Designing a minibinder against a Cof-subfamily HAD hydrolase

The surface this binder covers is a patchwork of helices, strand segments and loops, with aromatic side chains scattered among charged ones. It belongs to a Cof-subfamily hydrolase from Bacillota, in subfamily IIB of the haloacid dehalogenase (HAD) superfamily. Every structure and effect described here is computed, and none comes from a binding experiment.

Target sequence: MYKLVGCDLDDTLLRDDFSISDKSKEAINRAVEKGIKFVVVTGRITAAARKFVEELGLDLPYASFQGAKIIDPVKGEAIYSSELKKEKILEIIRYAEMHNIHINLYDDEKIFVKEKNKWTEYYESFAKMVETVEVGSLVDFDFKSTPKMILMDEREKLDEISNEIKGFISDDVNMFYSKTNFLEFTDKNATKGFALKLLADKWGIDRSEVIAIGDNYNDESMLRYAGLGVAVGNAEDGMKAISGYIAPSNEEDGVAHVLEKFILNE

Starting binder, 79 residues: MPIKMTIADFRAFLSTEGADPAALADYYIKQFEAAGDPEGLRQLRRLLRKILASDSIDGREMRAAPNSAEIQAFVEEPD

This is the structural model for those sequences.
């Protein structure tokens, strides 16, 4: 019998218009009333994820920043962090600053930059949930760790930079494009699967009692961890291949379907 | 120099970075118009039409924004 559901937001719980259907909300509420721990596990920054956790009325911890943070929504504070330590990314920071590549260094609700420039203006024109703070050279900036760091430049320049960085990046640091002009770095252990496992262990729930629902390669770790990994119908082929069940798409209320079938026995 | 932009980037900004939906829409409309990118405008118009019609947080915020009328006029233009 399942006791914990780890569920991705974008392209999984959320429809293409970013809404949560009434059917999905009802299914989640009914699952929670049965004592199921329904946990949002998302790539979103904490501020962006919080809105949906509040919309769902959930009082249980959730994972943000791809699993780098687990947040207690009642207290509004992190109960776990898997962040990039400065030591692991300092050489990348030096390299980027030497080549005049813009860096966003994240905290929960702040972004630290050397100086504001066109990339800051671009970002700030629509990203209102975080405060950008100029701190001068990030090499000299006093910080211990970050949930993520992003290098921003034209894609062709980032392609060149990423090839060079591969030559010296620590095995403990993930590097990937999160957007056309954003080369993102996260801690190797900042995964959705690790976050879901931590919560299962905290609650004494065996992995055989866990469902995970997702759509994309950043969900792979939790789909593999869970006793039942579920890919929604719009999921990448590779995610469907490793899943024990393929649900309807996000547009067809796939999450509601999973809860009705495996939790609510409908 | 213009920042290269895609509809996938628009979605990613709303999701991962917590962008203000109305401000993001205004920025993307202006940039695709300036770049002379009619396919980008068509794709953006379809997406914004869906968002504006929805009861999502993003849809509600976009309808309540000071520039809501401009965005609604944009999505009502023929493709």
């Amino acid at each position: 019998m399942y006791k914990l559901v780890g569920c991705d937001l974008d392209d999984t719980l959320l429809r293409d218009d970013f809404s949560i259907s009434d059917k999905s909300k009802e299914a989640i509420n009914r699952a929670v009333e049965k004592g199921i721990k329904f946990v949002v596990v998302t790539g979103r920054i904490t501020a962006a994820a919080r809105k949906f956790v509040e919309e769902l009325g959930l009082d249980l911890p959730y994972a943000s920043f791809q699993g780098a943070k687990i947040i207690d929504p009642v207290k509004g504070e992190a109960i776990y962090s898997s962040e990039l330590k400065k030591e692991k990314i300092l050489e990348i920071i030096r390299y980027a600053e030497m080549h005049n590549i813009h860096i966003n260094l994240y905290d929960d609700e702040k972004i630290f930059v050397k100086e504001k420039n066109k990339w800051t203006e671009y970002y700030e024109s629509f990203a209102k949930m975080v405060e950008t703070v100029e701190v001068g050279s990030l090499v000299d900036f006093d910080f211990k760790s970050t949930p993520k760091m992003i290098l921003m430049d034209e894609r062709e320049k980032l392609d060149e930079i990423s090839n060079e960085i591969k030559g010296f990046i620590s095995d403990d640091v993930n590097m990937f494009y999160s957007k056309t002009n954003f080369l993102e770095f996260t801690d190797k252990n900042a995964t959705k699967g690790f976050a879901l496992k931590l919560l299962a262990d905290k609650w004494g729930i065996d992995r055989s009692e866990v469902i995970a629902i997702g759509d994309n390669y950043n969900d792979e770790s939790m789909l593999r961890y869970a006793g039942l990994g579920v890919a929604v119908g719009n999921a990448e082929d590779g995610m469907k291949a490793i899943s024990g069940y393929i649900a309807p798409s996000n547009e067809e209320d796939g999450v509601a379907h999973v809860l009705e079938k495996f939790i609510l026995n409908e | 120099m213009p920042i290269k932009m895609t509809i996938a980037d628009f979605r990613a900004f709303l999701s991962t970075e917590g962008a203000d939906p109305a401000a993001l829409a205004d920025y993307y409309i202006k940039q695709f118009e300036a770049a002379g990118d009619p396919e980008g405008l068509r794709q953006l118009r379809r997406l914004l039409r869906k968002i504006l019609a929805s009861d999502s947080i993003d849809g509600r915020e976009m309808r309540a924004a000071p520039n809501s009328a401009e965005i609604q006029a944009f999505v009502e233009e023929p493709d």

Each mutant is made from, and compared with, the best design so far, called the incumbent. Mutations are always in the binder.

1. Q: What does L24F, in the binder's second helix, do? A: It is predicted to weaken binding greatly. L24 rests against target F126, whereas the mutant cannot be placed on the target with confidence. Phenylalanine is also hydrophobic, but its larger, rigid ring may not fit the space that leucine fills. The starting design remains the incumbent.

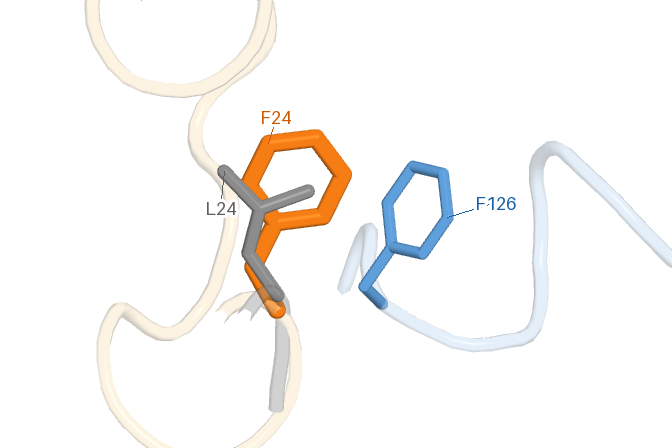
L24F beside target F126, with the old side chain in gray, the new one in orange and the target in blue. The close-ups each come from a single predicted structure, whose polar contacts are dashed; only those that persist from model to model count as bonds in the text.

2. Q: How does Y27R, further along that helix, fare? A: Predicted binding is essentially unchanged. Y27 lies against target Y122, S125 and F126. Arginine still touches Y122 and hydrogen-bonds to S125, but loses F126. Meanwhile binder M5 reaches target Y122, and binder D9 reaches target K179. Gains and losses seem to cancel, and the mutation is not kept.

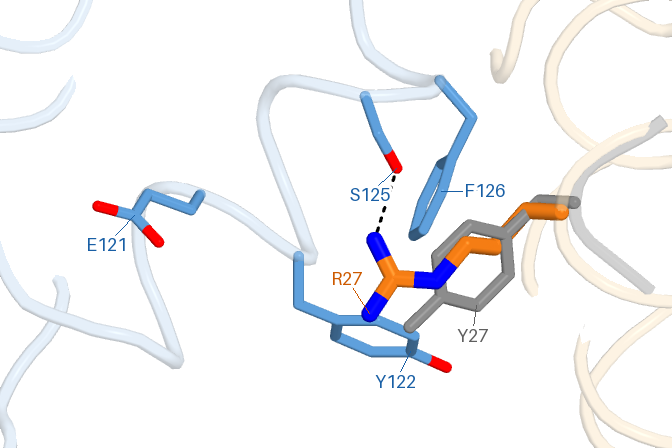
Y27R with target E121, Y122, S125 and F126.

3. Q: What happens when S15R in the first helix is combined with L24I in the second? A: Computed binding goes down. S15 sits against target D10 and hydrogen-bonds through its backbone to target R44, while L24 touches target F126. The mutant has no reliable bound model. Arginine may be too large for the serine's place, or isoleucine the wrong shape, but the effects cannot be separated. Both are dropped.

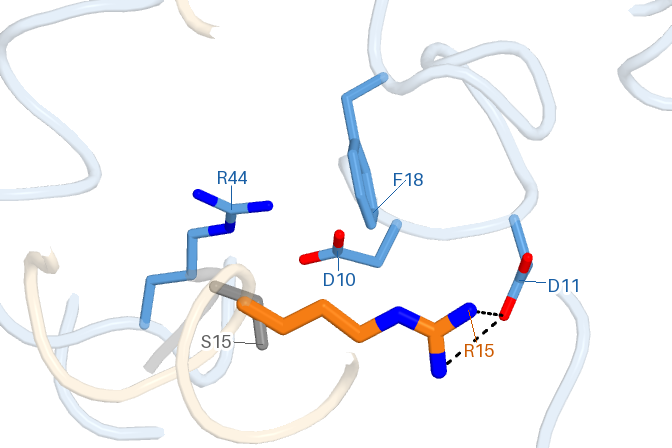
S15R with target D10, D11, F18 and R44.

4. Q: What comes of F13E, in the first helix? A: Predicted binding is stronger. F13 nestles among target Y122, Y123, F126, K179 and F182. Glutamate gives up Y123 and F182, stays against the others and hydrogen-bonds to Y122. Binder Y28 also forms a hydrogen bond to target Y122, and binder M5 touches it. However, binder R11 leaves target F18, and binder T16 and E17 lose hydrogen bonds to target K179 and Y106, respectively. The new polar bonds may help, though this mixed exchange does not clearly explain the gain. The mutant becomes the incumbent.

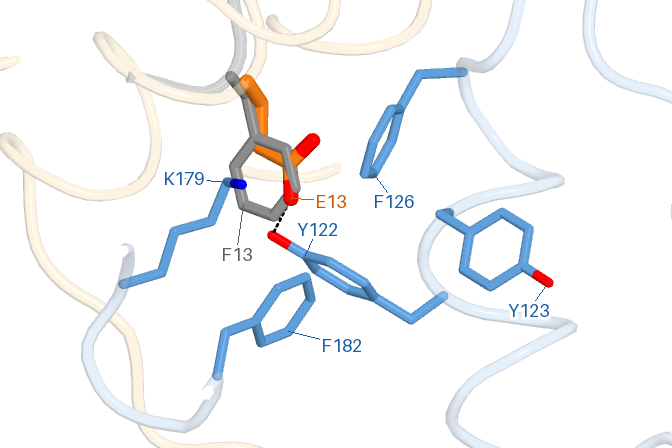
F13E with target Y122, Y123, F126, K179 and F182.

5. Q: What is the effect of K50V, in the third helix? A: It is predicted to weaken binding. K50 forms a salt bridge with target D16, whereas valine only leans on target D17. A small hydrophobic group is probably a poor substitute for a positive charge beside this acidic loop. K50 stays.

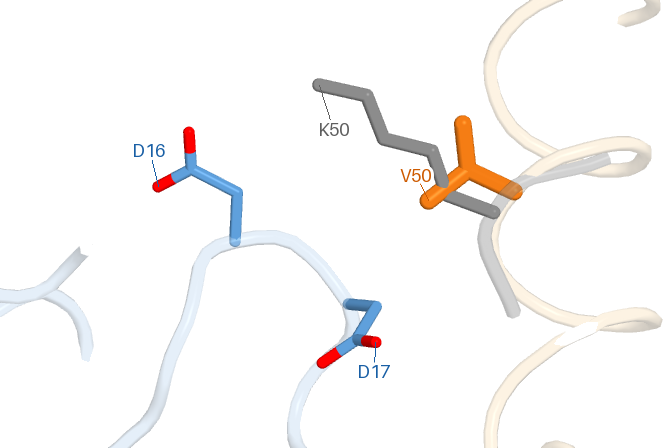
K50V with target D16 and D17.

6. Q: Does I57V, in the fourth helix, change anything? A: Computed binding falls. I57 lies against target K51, but valine, a carbon smaller, makes no lasting contact. The first helix shifts its contacts too: binder S15 and T16 lose backbone hydrogen bonds to target R44 and I45, and binder E17 loses its salt bridge to target K148. New contacts with target R44, I45 and A47 apparently fail to compensate. I57 is retained.

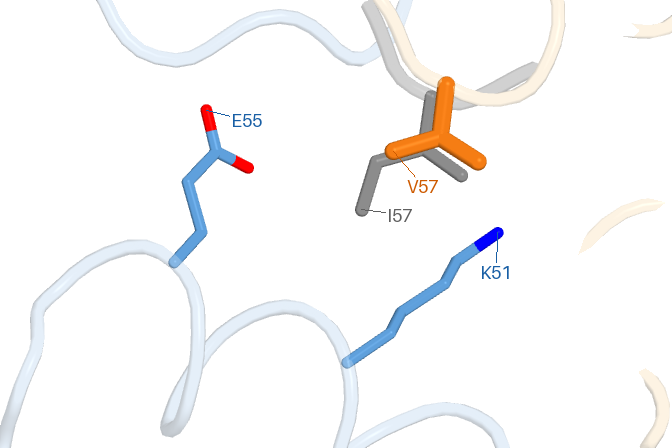
I57V with target K51 and E55.

7. Q: And D58Y, at the next position? A: This mutation is predicted to strengthen binding. D58 forms a salt bridge with target K51. Tyrosine instead settles against target F18 and F52 and hydrogen-bonds to target R44. Binder E61 takes over the bridge to K51, binder I57 gains contact with F52, and binder E17 recovers its hydrogen bond to target Y106. The likely benefit is that a ring covers aromatic surface while the target lysine still has a partner. D58Y joins F13E in the incumbent.

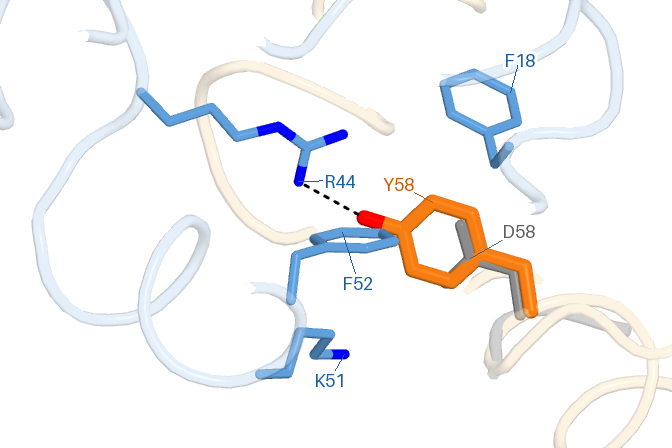
D58Y with target F18, R44, K51 and F52.

8. Q: How does T6H, in the loop before the first helix, turn out? A: Predicted binding is weaker. Threonine and histidine both merely graze target T180, but in the mutant binder D9 loses its hydrogen bond to the T180 backbone. The bulkier ring may disturb how this loop leads into the helix. T6 stays.

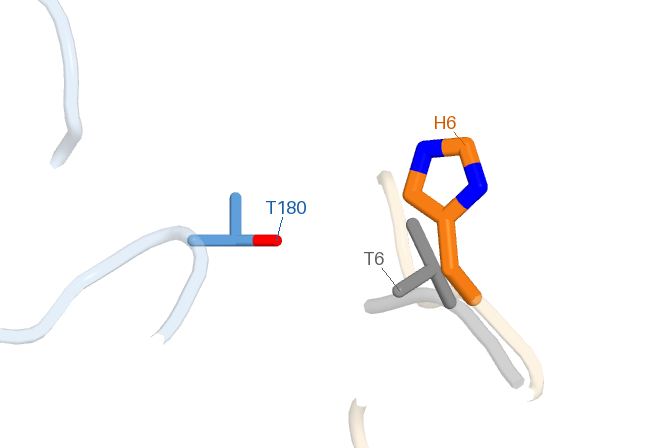
T6H with target T180.

9. Q: What do D9G in the first helix and K50R in the third do together? A: Computed binding holds about level. Glycine loses the hydrogen bonds that D9 makes to target T180. K50 only brushes target D16 and D17 in this incumbent, whereas arginine forms salt bridges with both and with target E251, though it also nears the positive target R15. Among other shifts, binder E13 gains a salt bridge to target K179, and binder T16 loses its backbone bond to target I45. One mutation may offset the other, but neither is tested alone, and neither is kept.

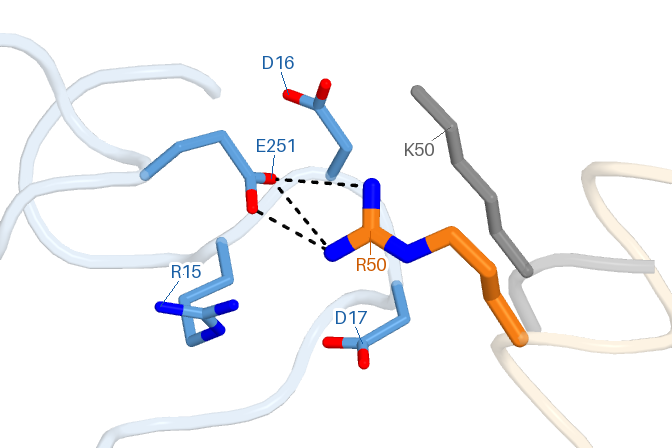
K50R with target R15, D16, D17 and E251.

10. Q: What about L47A in the third helix with I57L in the fourth? A: The pair is predicted to weaken binding. L47 has only a glancing contact with target D16, which alanine loses. L57 touches target K51, F52 and E55, just as isoleucine does. Yet binder Y58 comes off F52, and binder R11 loses a salt bridge to target D11, although binder E13 gains one to target K179. Leucine's different branching might displace its neighbor, or alanine might loosen the binder's own fold. Both mutations are discarded.

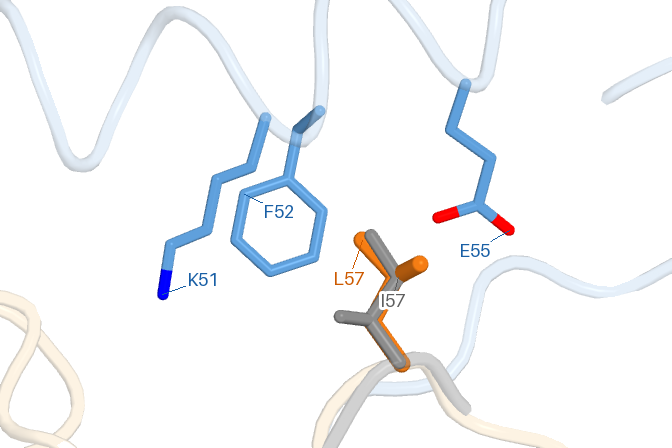
I57L with target K51, F52 and E55.

11. Q: What follows from M5Q in the opening loop, together with E13F in the first helix? A: Computed binding goes up. Methionine and glutamine both only skim target Y122. The restored F13 regains target Y123 and F182, and binder E17 now hydrogen-bonds to Y123 and lies against target K179, though close to the negative target E184. The hydrogen bonds from binder E13 and Y28 to Y122 disappear, as does the contact between binder Y27 and target S125. Since F13E was itself a predicted gain, phenylalanine cannot simply be called the better residue: Y58 may have changed the context, or Q5 may contribute. Both mutations enter the incumbent.

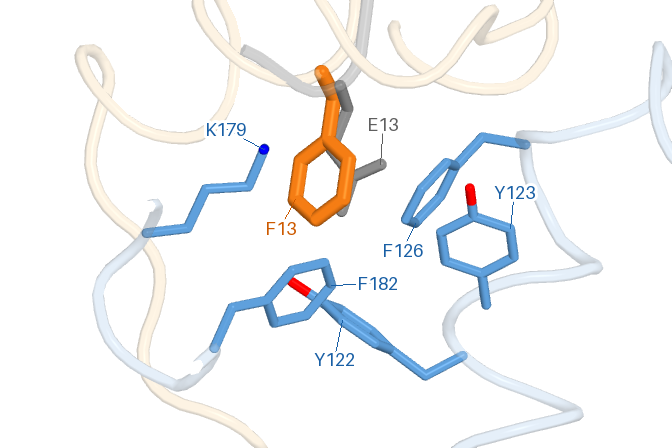
E13F with target Y122, Y123, F126, K179 and F182.

12. Q: What results from S56F, just before the fourth helix, plus E61D within it? A: Binding is predicted to be weaker. S56 hydrogen-bonds to the backbone of target D17 and touches target F18 and S19. Phenylalanine loses that bond and spreads across target S19, I20, K25, F52 and E55. D61 preserves the salt bridge to target K51, and binder R60 adds one to E55, but binder S54 leaves D17 and binder E17 leaves target K179. Broader contact may not repay the lost hydrogen bond, although the shorter acid could also be responsible. Neither mutation is carried forward.

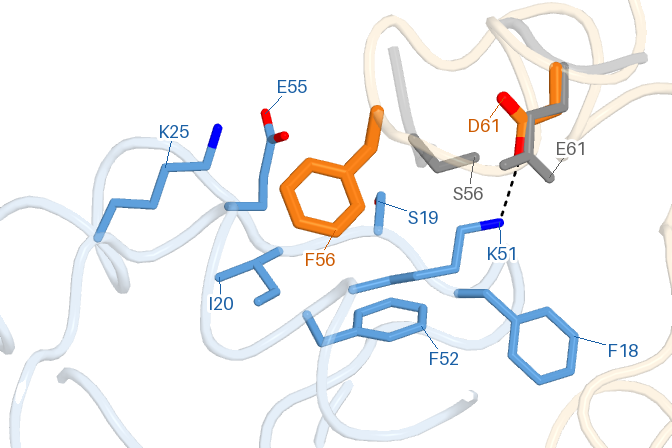
S56F and E61D with target F18, S19, I20, K25, K51, F52 and E55.

13. Q: What does E61R, in the fourth helix, do? A: Computed binding drops sharply. The salt bridge to target K51 gives way to positive charges lying side by side. Binder I57 also loses target E55, and binder Y58 loses target F52, suggesting that repulsion unsettles this part of the helix. The incumbent stands.

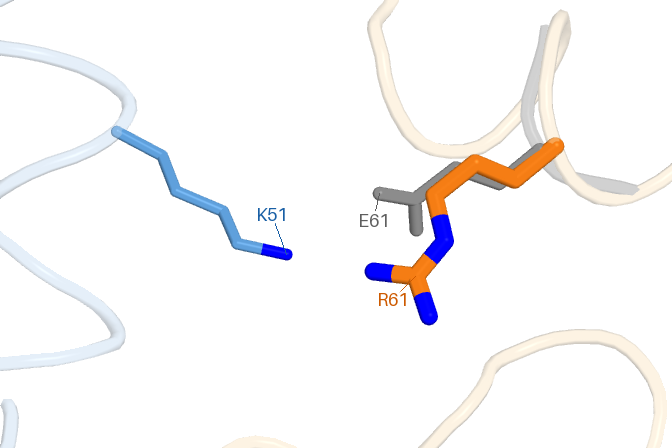
E61R with target K51.

14. Q: How does E61Q compare with the incumbent? A: Predicted binding is weaker, though the loss is smaller than with arginine. Glutamine is about the size of glutamate but uncharged, and it makes only faint contact with target K51. This suggests that the negative charge itself matters. E61 stays.

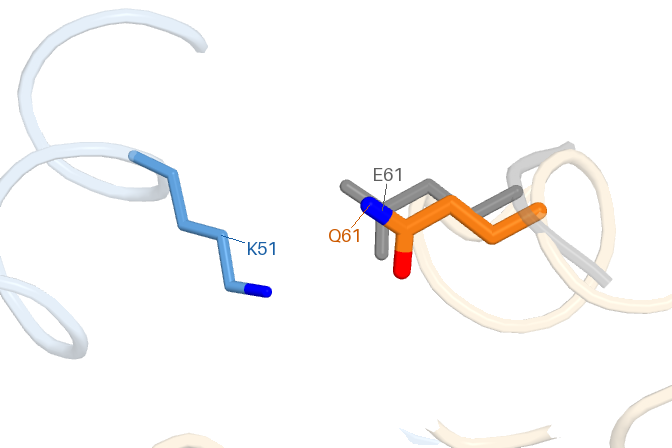
E61Q with target K51.

The best design overall is mutant 11. It differs from the start by M5Q and D58Y, with position 13 back at phenylalanine. Its predicted binding is much stronger than the starting design's, and its interface is modelled with confidence.

Final binder: MPIKQTIADFRAFLSTEGADPAALADYYIKQFEAAGDPEGLRQLRRLLRKILASDSIYGREMRAAPNSAEIQAFVEEPD

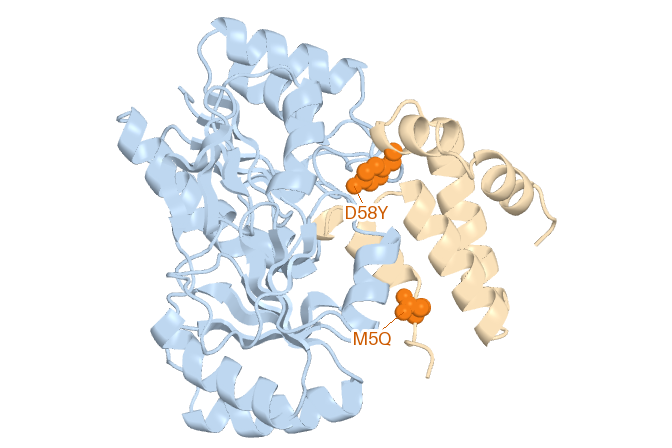
The final complex, with the target in pale blue, the binder in pale orange and the side chains that differ from the start as orange spheres.

What does this target want from a binder? The predictions favor a tyrosine at binder position 58 to cover target F18 and F52 and hydrogen-bond to R44, isoleucine beside it at 57, and an acid at 61 facing target K51. Around target Y122 and F126 they favor leucine at binder position 24, tolerate tyrosine or arginine at 27, and leave the choice between phenylalanine and glutamate at 13 unsettled.

The models also rely on polar anchors, none of them tested alone: binder D9 at target T180, the backbone of binder residues 14 to 16 at target R44 and I45, binder E17 at target K148 and K179, and binder S56 at target D17. A basic residue appears to suit binder position 50, near the target's acidic loop. The predictions argue most strongly against phenylalanine at 24 and a positive charge at 61, and also against glutamine at 61, valine at 50 or 57, and histidine at 6.